# Minibinder variants against a four-helix bundle copper-binding protein

A lone tyrosine marked one end of the binding site on the target, a four-helix bundle copper-binding protein. From it, a strip of leucines and isoleucines ran toward a cluster of mostly acidic residues. The binder, a 66-residue miniprotein, laid two helices along this surface. All structures and binding outcomes here were predicted by computation, not measured.

Target sequence: MDDRNNLLIESLQKCITACENCADACLDEDNLSEMVDCIRIDRDCADICATTLCLVVRDSDYMQPIIELCEQICADCAEECEKHDHDHCRQCARACRKCEEQCRKYLN

Starting binder, the initial running best: MSARERRKASLRRRISRAETLIKKFEKAFNKIANHGGDMVLFGQIHKIYQRVKADKAEFQRLLRAL

Folding the sequences together gives this model.
Amino acid sequence: MDDRNNLLIESLQKCITACENCADACLDEDNLSEMVDCIRIDRDCADICATTLCLVVRDSDYMQPIIELCEQICADCAEECEKHDHDHCRQCARACRKCEEQCRKYLN
Amino acid sequence: MSARERRKASLRRRISRAETLIKKFEKAFNKIANHGGDMVLFGQIHKIYQRVKADKAEFQRLLRAL
């Protein structure tokens, strides 16, 4: 397995965990109505990262278009989470920015 | 800027983000169809695609109501 793929795999795994944790933590915030967009994008990001992880691990011919989606959704998720001043949002944003970076490196 | 104007601007940004993703999803669907139609992969990303489309429709409805 390529060393570049190992970094991408690691970032996808961490992003899945951070996004799922963030979405769940957002549900417990007193300002829930302000967190709805964060919850929605967190769940989309976790789902696309999980799909991407499976494709990367099995060296699928479909990797490139799915990694393109993953890059964009990770960027959107990070941008949304960065709007909120909660520890789980900051952690999720950092994981999403790292994953976005690894996707971009793979596509270049 | 008024609260109503801030809400409209937020909805327009969310709609624009959704439109960008929809275009990328549709490009991915075309590539999957052109390479033998992996139905498991299609199903996996189709769920996300449908959520993004539903969100866009709701944001458009809310924008029209303002």
């Amino acid at each position: 397995m390529d060393d570049r793929n190992n970094l991408l795999i690691e970032s996808l795994q961490k992003c899945i965990t951070a996004c799922e944790n963030c979405a769940d933590a957002c549900l417990d915030e007193d300002n829930l109505s302000e967190m709805v967009d964060c919850i929605r994008i967190d769940r989309d990001c976790a789902d696309i990262c999980a799909t991407t992880l499976c494709l990367v691990v099995r060296d699928s011919d479909y990797m490139q278009p799915i990694i393109e989606l993953c890059e964009q959704i990770c960027a959107d998720c990070a941008e949304e989470c960065e709007k909120h001043d909660h520890d789980h949002c900051r952690q999720c944003a950092r994981a999403c920015r790292k994953c976005e970076e690894q996707c971009r490196k793979y596509l270049n | 800027m008024s609260a109503r104007e801030r809400r409209k601007a937020s909805l327009r940004r969310r709609i624009s983000r959704a439109e960008t993703l929809i275009k990328k999803f549709e490009k991915a669907f075309n590539k999957i169809a052109n390479h033998g139609g992996d139905m498991v992969l299609f199903g996996q990303i189709h769920k996300i695609y449908q959520r993004v489309k539903a969100d866009k429709a709701e944001f458009q409805r809310l924008l029209r109501a303002l």

## Trial 1: K27N+L41V

Binder K27 formed a salt bridge with target E68, and L41 rested against target L55, Y62 and I66. With K27N+L41V, the predicted association deteriorated. The variant could not be placed reliably, and either the lost charge or the shorter hydrophobic side chain may have been responsible.

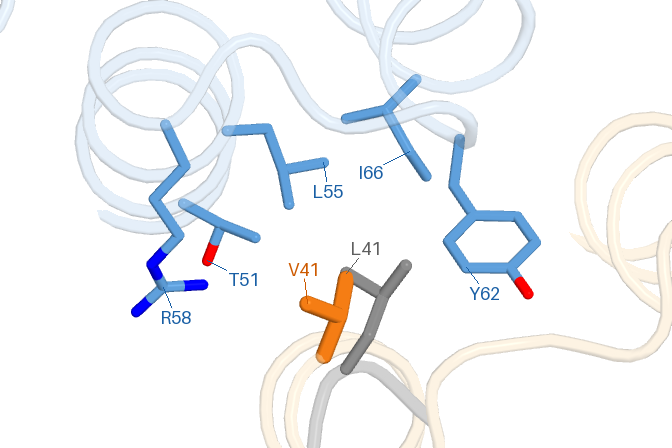
L41V near target L55, Y62 and I66, with the old side chain gray, the new one orange and target residues blue. Only one of the repeated predictions is pictured each time, with dashes for its possible hydrogen bonds; a bond that most other predictions lack is treated as absent in the text.

## Trial 2: K24Q+I32E

On the binder's first helix, K24 lay against target L69 and Q72, and I32 against target Y62. K24Q+I32E was expected to weaken binding greatly. No dependable complex emerged. A carboxylate beside the tyrosine ring was a plausible cost, though neither mutation was tried alone.

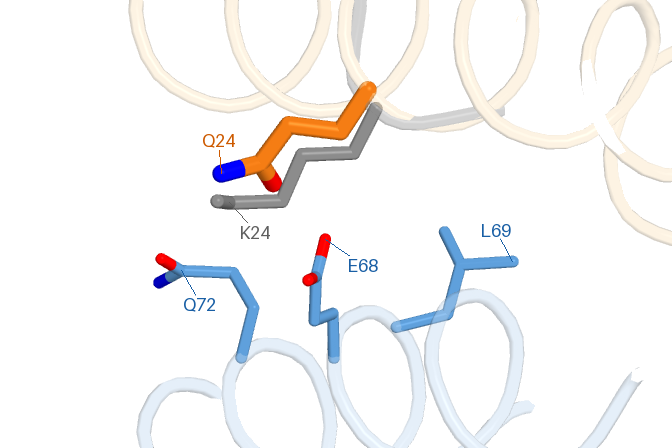
K24Q, overlaid on the earlier design's pose, with target E68, L69 and Q72.

## Trial 3: L21E

Binder L21, on the first helix, touched target Q72 and I73. When L21E was applied, computed binding went down sharply. The binding geometry was uncertain, but glutamate probably had to shed water without gaining a positive partner.

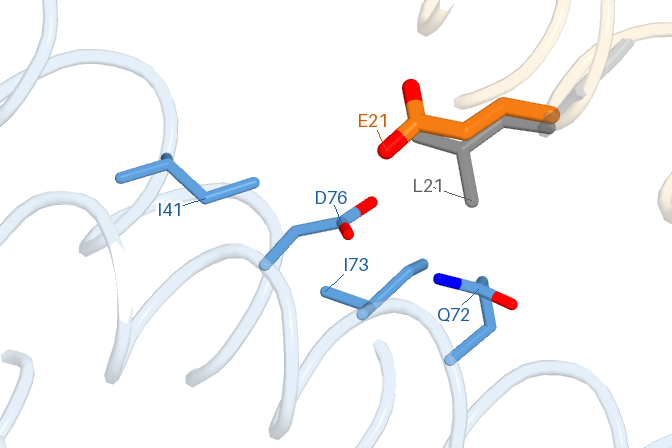
L21E, overlaid on the earlier design's pose, with target Q72, I73 and D76.

## Trial 4: K27M+D55E

Binder K27 paired with target E68, while D55, on the second helix, sat near the like-charged target D44. K27M+D55E yielded a looser predicted binder. Its placement was unresolved. Methionine could not keep the salt bridge, and glutamate presumably left the repulsion unrelieved.

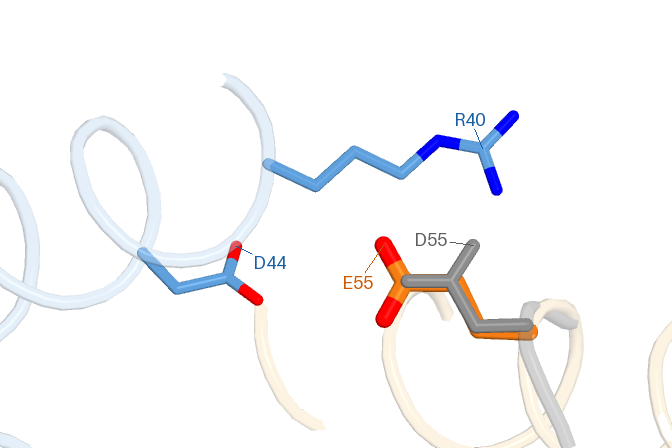
D55E with target R40 and D44.

## Trial 5: L21A

This mutation trimmed binder L21, the neighbor of target Q72 and I73, to alanine. The modelled hold on the target became looser. No trustworthy pose resulted. The loss was milder than with glutamate, suggesting that removing hydrophobic bulk cost something and adding charge cost more.

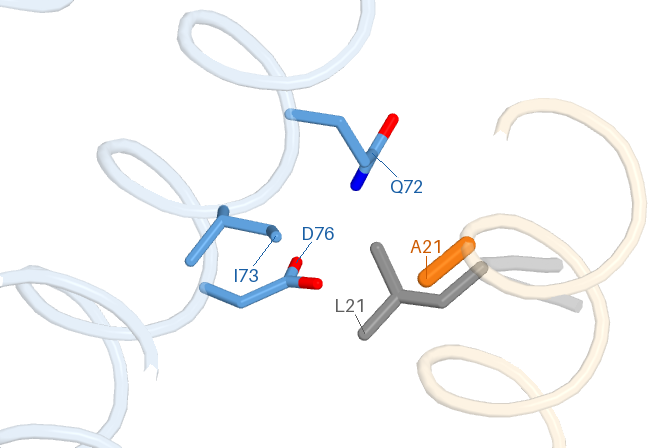
L21A with target Q72, I73 and D76.

## Trial 6: K24H+R51K

Binder K24 contacted target L69 and Q72, and R51 formed salt bridges with target D44 and D47. The K24H+R51K variant was predicted to bind much worse. Its contacts could not be assigned. Lysine may have spanned two aspartates less well than arginine's broad guanidinium group, or histidine may have fitted poorly.

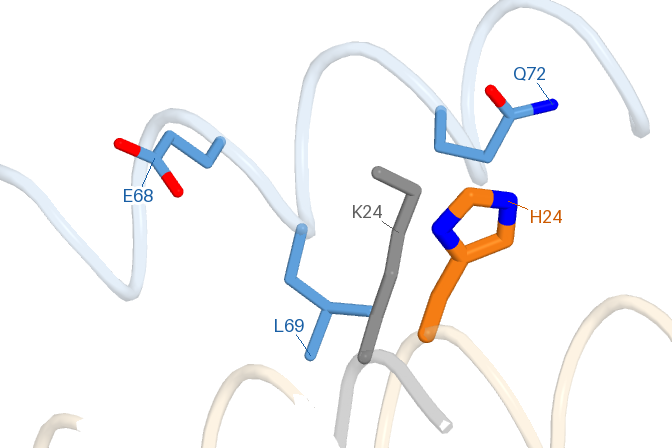
K24H with target E68, L69 and Q72.

## Trial 7: I45R

Binder I45, on the second helix, met target I66. With I45R, the modelled association deteriorated severely. The binder found no clear position, probably because a long, charged side chain now faced the hydrophobic strip.

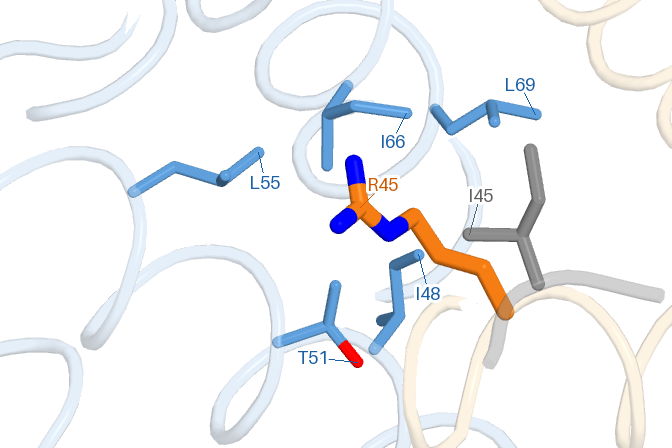
I45R, overlaid on the earlier design's pose, with target I48, L55, I66 and L69.

## Trial 8: I45E+D55H

Binder I45 leaned on target I66, and D55 lay close to target D44. I45E+D55H was expected to weaken binding greatly. The pose was again unreliable. Together with I45R, this suggested that position 45 tolerated neither charge, although D55H may have contributed.

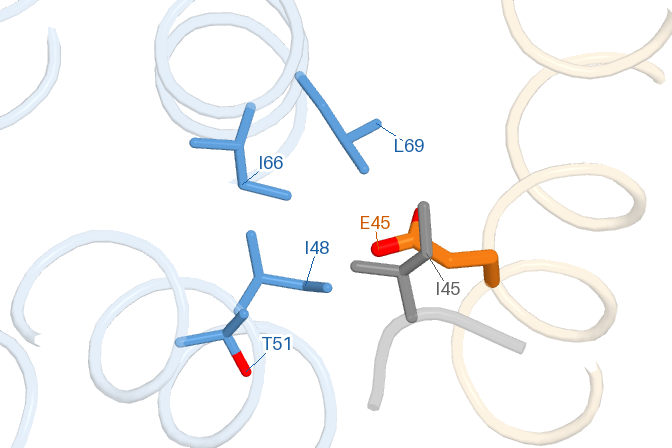
I45E with target I48, T51, I66 and L69.

## Trial 9: L21Q+L41H

Binder L21 touched target Q72 and I73, while L41 nestled among target L55, Y62 and I66. When L21Q+L41H was applied, predicted binding fell steeply. No arrangement was convincing, and making both leucines polar likely eroded hydrophobic packing on both helices.

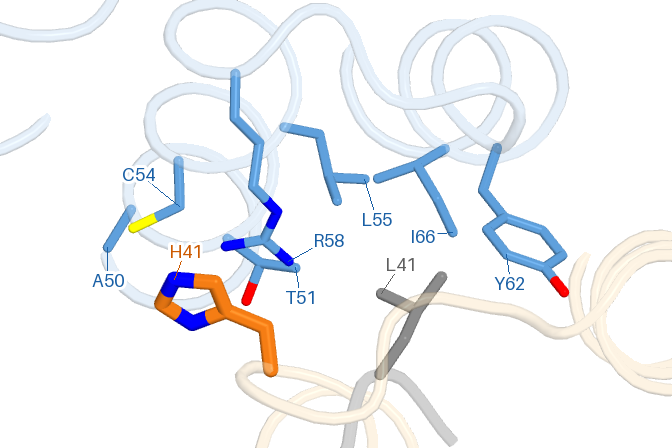
L41H, overlaid on the earlier design's pose, with target L55, Y62 and I66.

## Trial 10: K24L+K31F

Binder K24 lay along target L69 and Q72, and K31 against target P65. K24L+K31F yielded a far tighter predicted binder, which replaced the starting design as the running best.

L24 kept the same partners, and F31 reached target Y62 as well as P65. Binder R13 and R14 gained salt bridges to target E79 and E80, respectively, and binder T20 met target Q72, while binder H35 stopped packing against Y62. Nonpolar side chains probably suited these largely nonpolar patches better than lysines, though this trial did not separate their contributions.

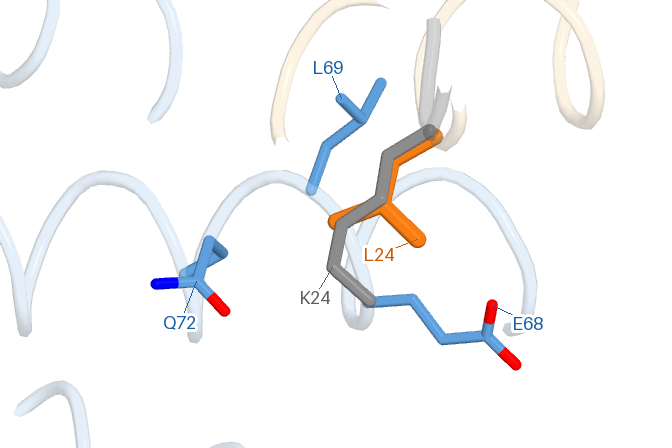
K24L with target E68, L69 and Q72.

## Trial 11: H35I+L41V

H35, in the binder's loop, made a backbone hydrogen bond to target Y62, and binder L41 contacted target L55, Y62 and I66. After H35I+L41V, the computed hold was much looser. I35 rested on Y62 without the hydrogen bond, V41 only grazed L55, and the salt bridges to target E79 and E80 disappeared. Valine seemed too short here, consistent with trial 1, but was never tested alone.

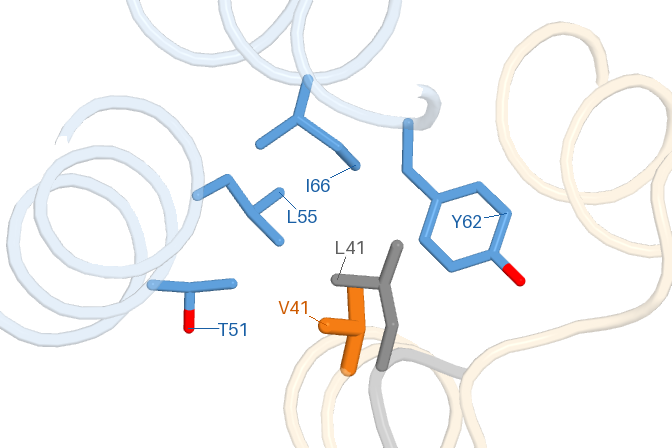
L41V with target T51, L55, Y62 and I66.

## Trial 12: I48L+D55K

Binder I48 sat against target D44, D47 and I48. In the running best, binder D55 formed a salt bridge with target R40 while remaining near D44. The I48L+D55K variant was predicted to bind worse. L48 kept the same neighbors, but K55 merely brushed target D37 and R40. Binder L24 gained contact with target E68, while binder R13 lost its bridge to E79. Giving up the R40 pairing may have outweighed any relief from repulsion, or leucine may have fitted less well.

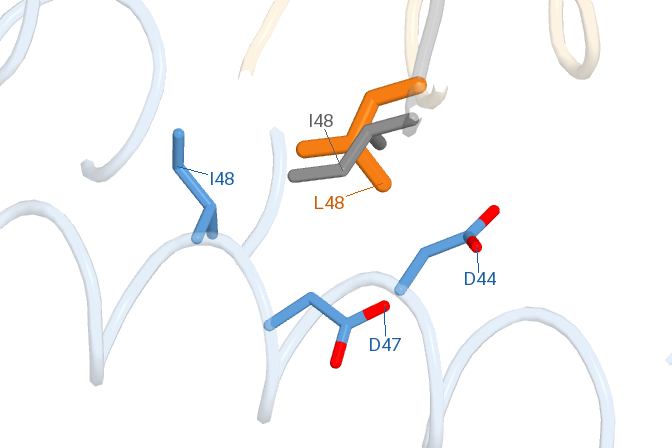
Binder I48L with target D44, D47 and I48.

## Trial 13: R51W+D55T

Binder R51 paired with target D44 and D47, and D55 with target R40. With R51W+D55T, the predicted association deteriorated markedly. The complex could not be modelled with confidence, plausibly because neither replacement could sustain these salt bridges.

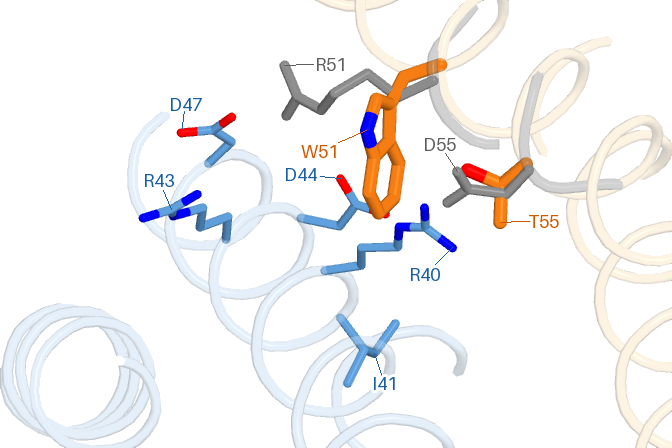
R51W+D55T, overlaid on the earlier design's pose, with target R40, D44 and D47.

## Trial 14: R14T+I48L

Binder R14 bridged target D37 and E80, near the like-charged K83, and binder I48 touched target D44, D47 and I48. R14T+I48L was expected to weaken binding greatly. T14 made no lasting contact, whereas L48 retained its partners. The lost salt bridges were the likelier cause, although leucine may have added to the cost.

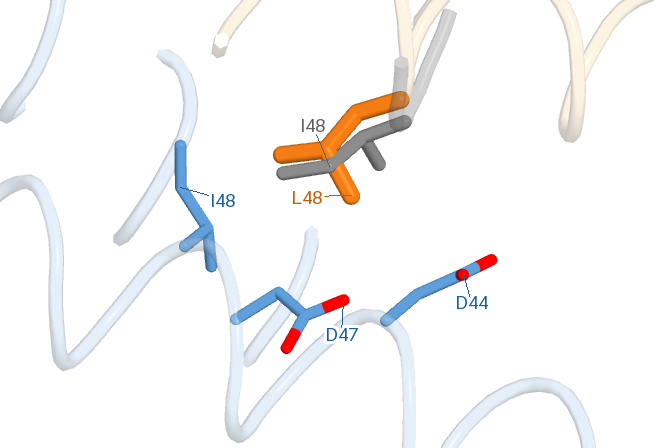
Binder I48L beside target D44, D47 and I48.

## Trial 15: F31H

Binder F31 covered target Y62 and P65. When F31H was applied, computed binding dropped sharply. H31 still touched both and added a hydrogen bond to the backbone of target D61, so the contacts alone did not explain the loss. Burying a more polar ring may have cost more than that bond returned.

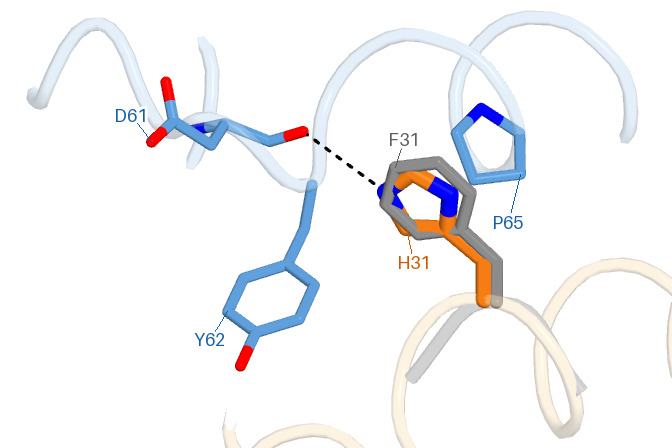
F31H with target D61, Y62 and P65.

## Trial 16: I48V

Binder I48, on the second helix, faced target D44, D47 and I48. I48V yielded a tighter predicted binder and was carried forward in the running best. V48 kept those contacts, while binder F25 and I45 both gained contact with target I48. The smaller side chain perhaps let its neighbors settle closer.

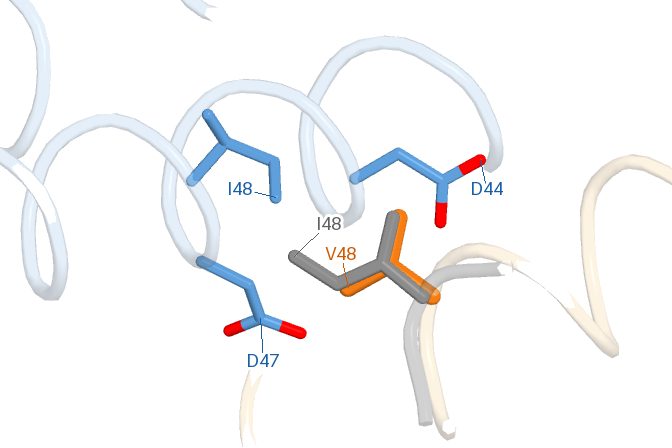
Binder I48V with target D44, D47 and I48.

## Trial 17: S10D

Binder S10, early in the first helix, only skimmed target K83. After S10D, the modelled hold was neither clearly tighter nor looser, and the mutation was not kept. D10 formed a salt bridge with K83, and binder L24 picked up target E68. An ion pair at the rim may have gained little over interactions with water.

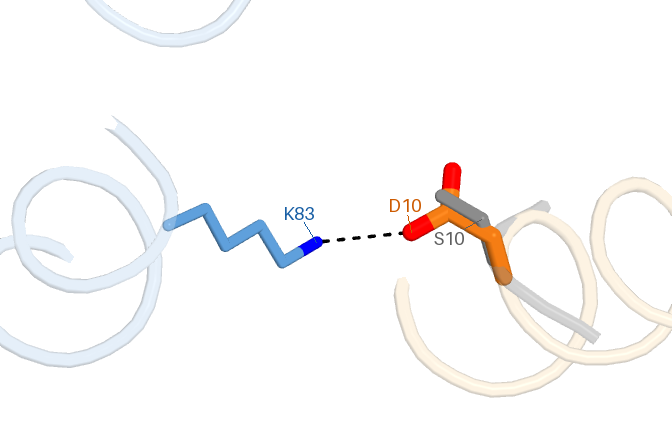
S10D with target K83.

## Trial 18: F31L

Binder F31 lay against target Y62 and P65. The F31L variant was predicted to bind worse than the running best. L31 kept P65 but lost Y62. Alongside F31H, this suggested that the position needed both hydrophobicity and the reach of a ring.

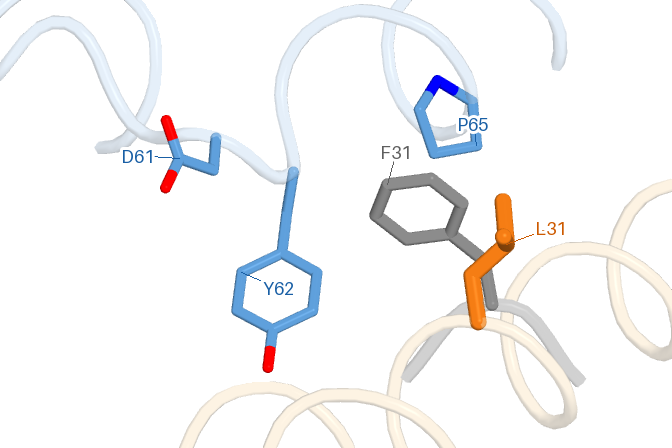
F31L with target D61, Y62 and P65.

## K24L+K31F+I48V and the target's preferences

The best design overall carried K24L+K31F+I48V. Its interface was confidently modelled, and it was predicted to bind far better than the start.

Final sequence: MSARERRKASLRRRISRAETLIKLFEKAFNFIANHGGDMVLFGQIHKVYQRVKADKAEFQRLLRAL

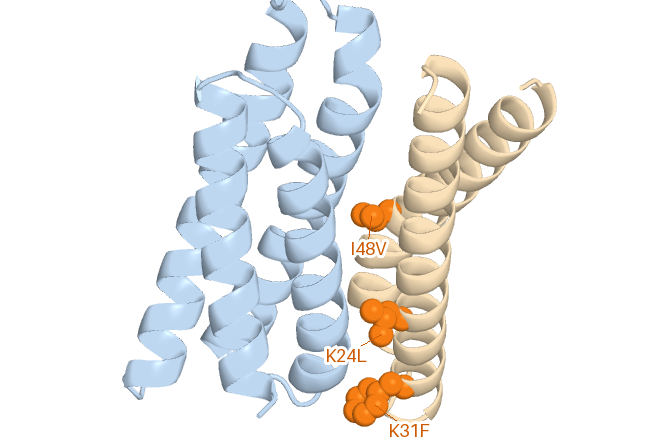
The final complex, with the target pale blue, the binder pale orange and side chains that differ from the start as orange spheres.

The predictions favored a hydrophobic binder face: L21, L24 and F25 along target L69, Q72 and I73, with L41 and I45 over target I48, L55 and I66. Phenylalanine was preferred at binder position 31, against target Y62 and P65, and compact valine at position 48. Around this core, the favored design kept salt bridges from binder R13, R14 and R17 to the target's D37, E79 and E80 cluster, from K27 to target E68, from R51 to target D44 and D47, and from D55 to target R40.

The predictions argued against charge at binder positions 21 and 45, shrinking L21, and histidine or leucine at 31. Shortening L41 or replacing salt-bridging residues also looked costly, though that evidence came only from paired mutations.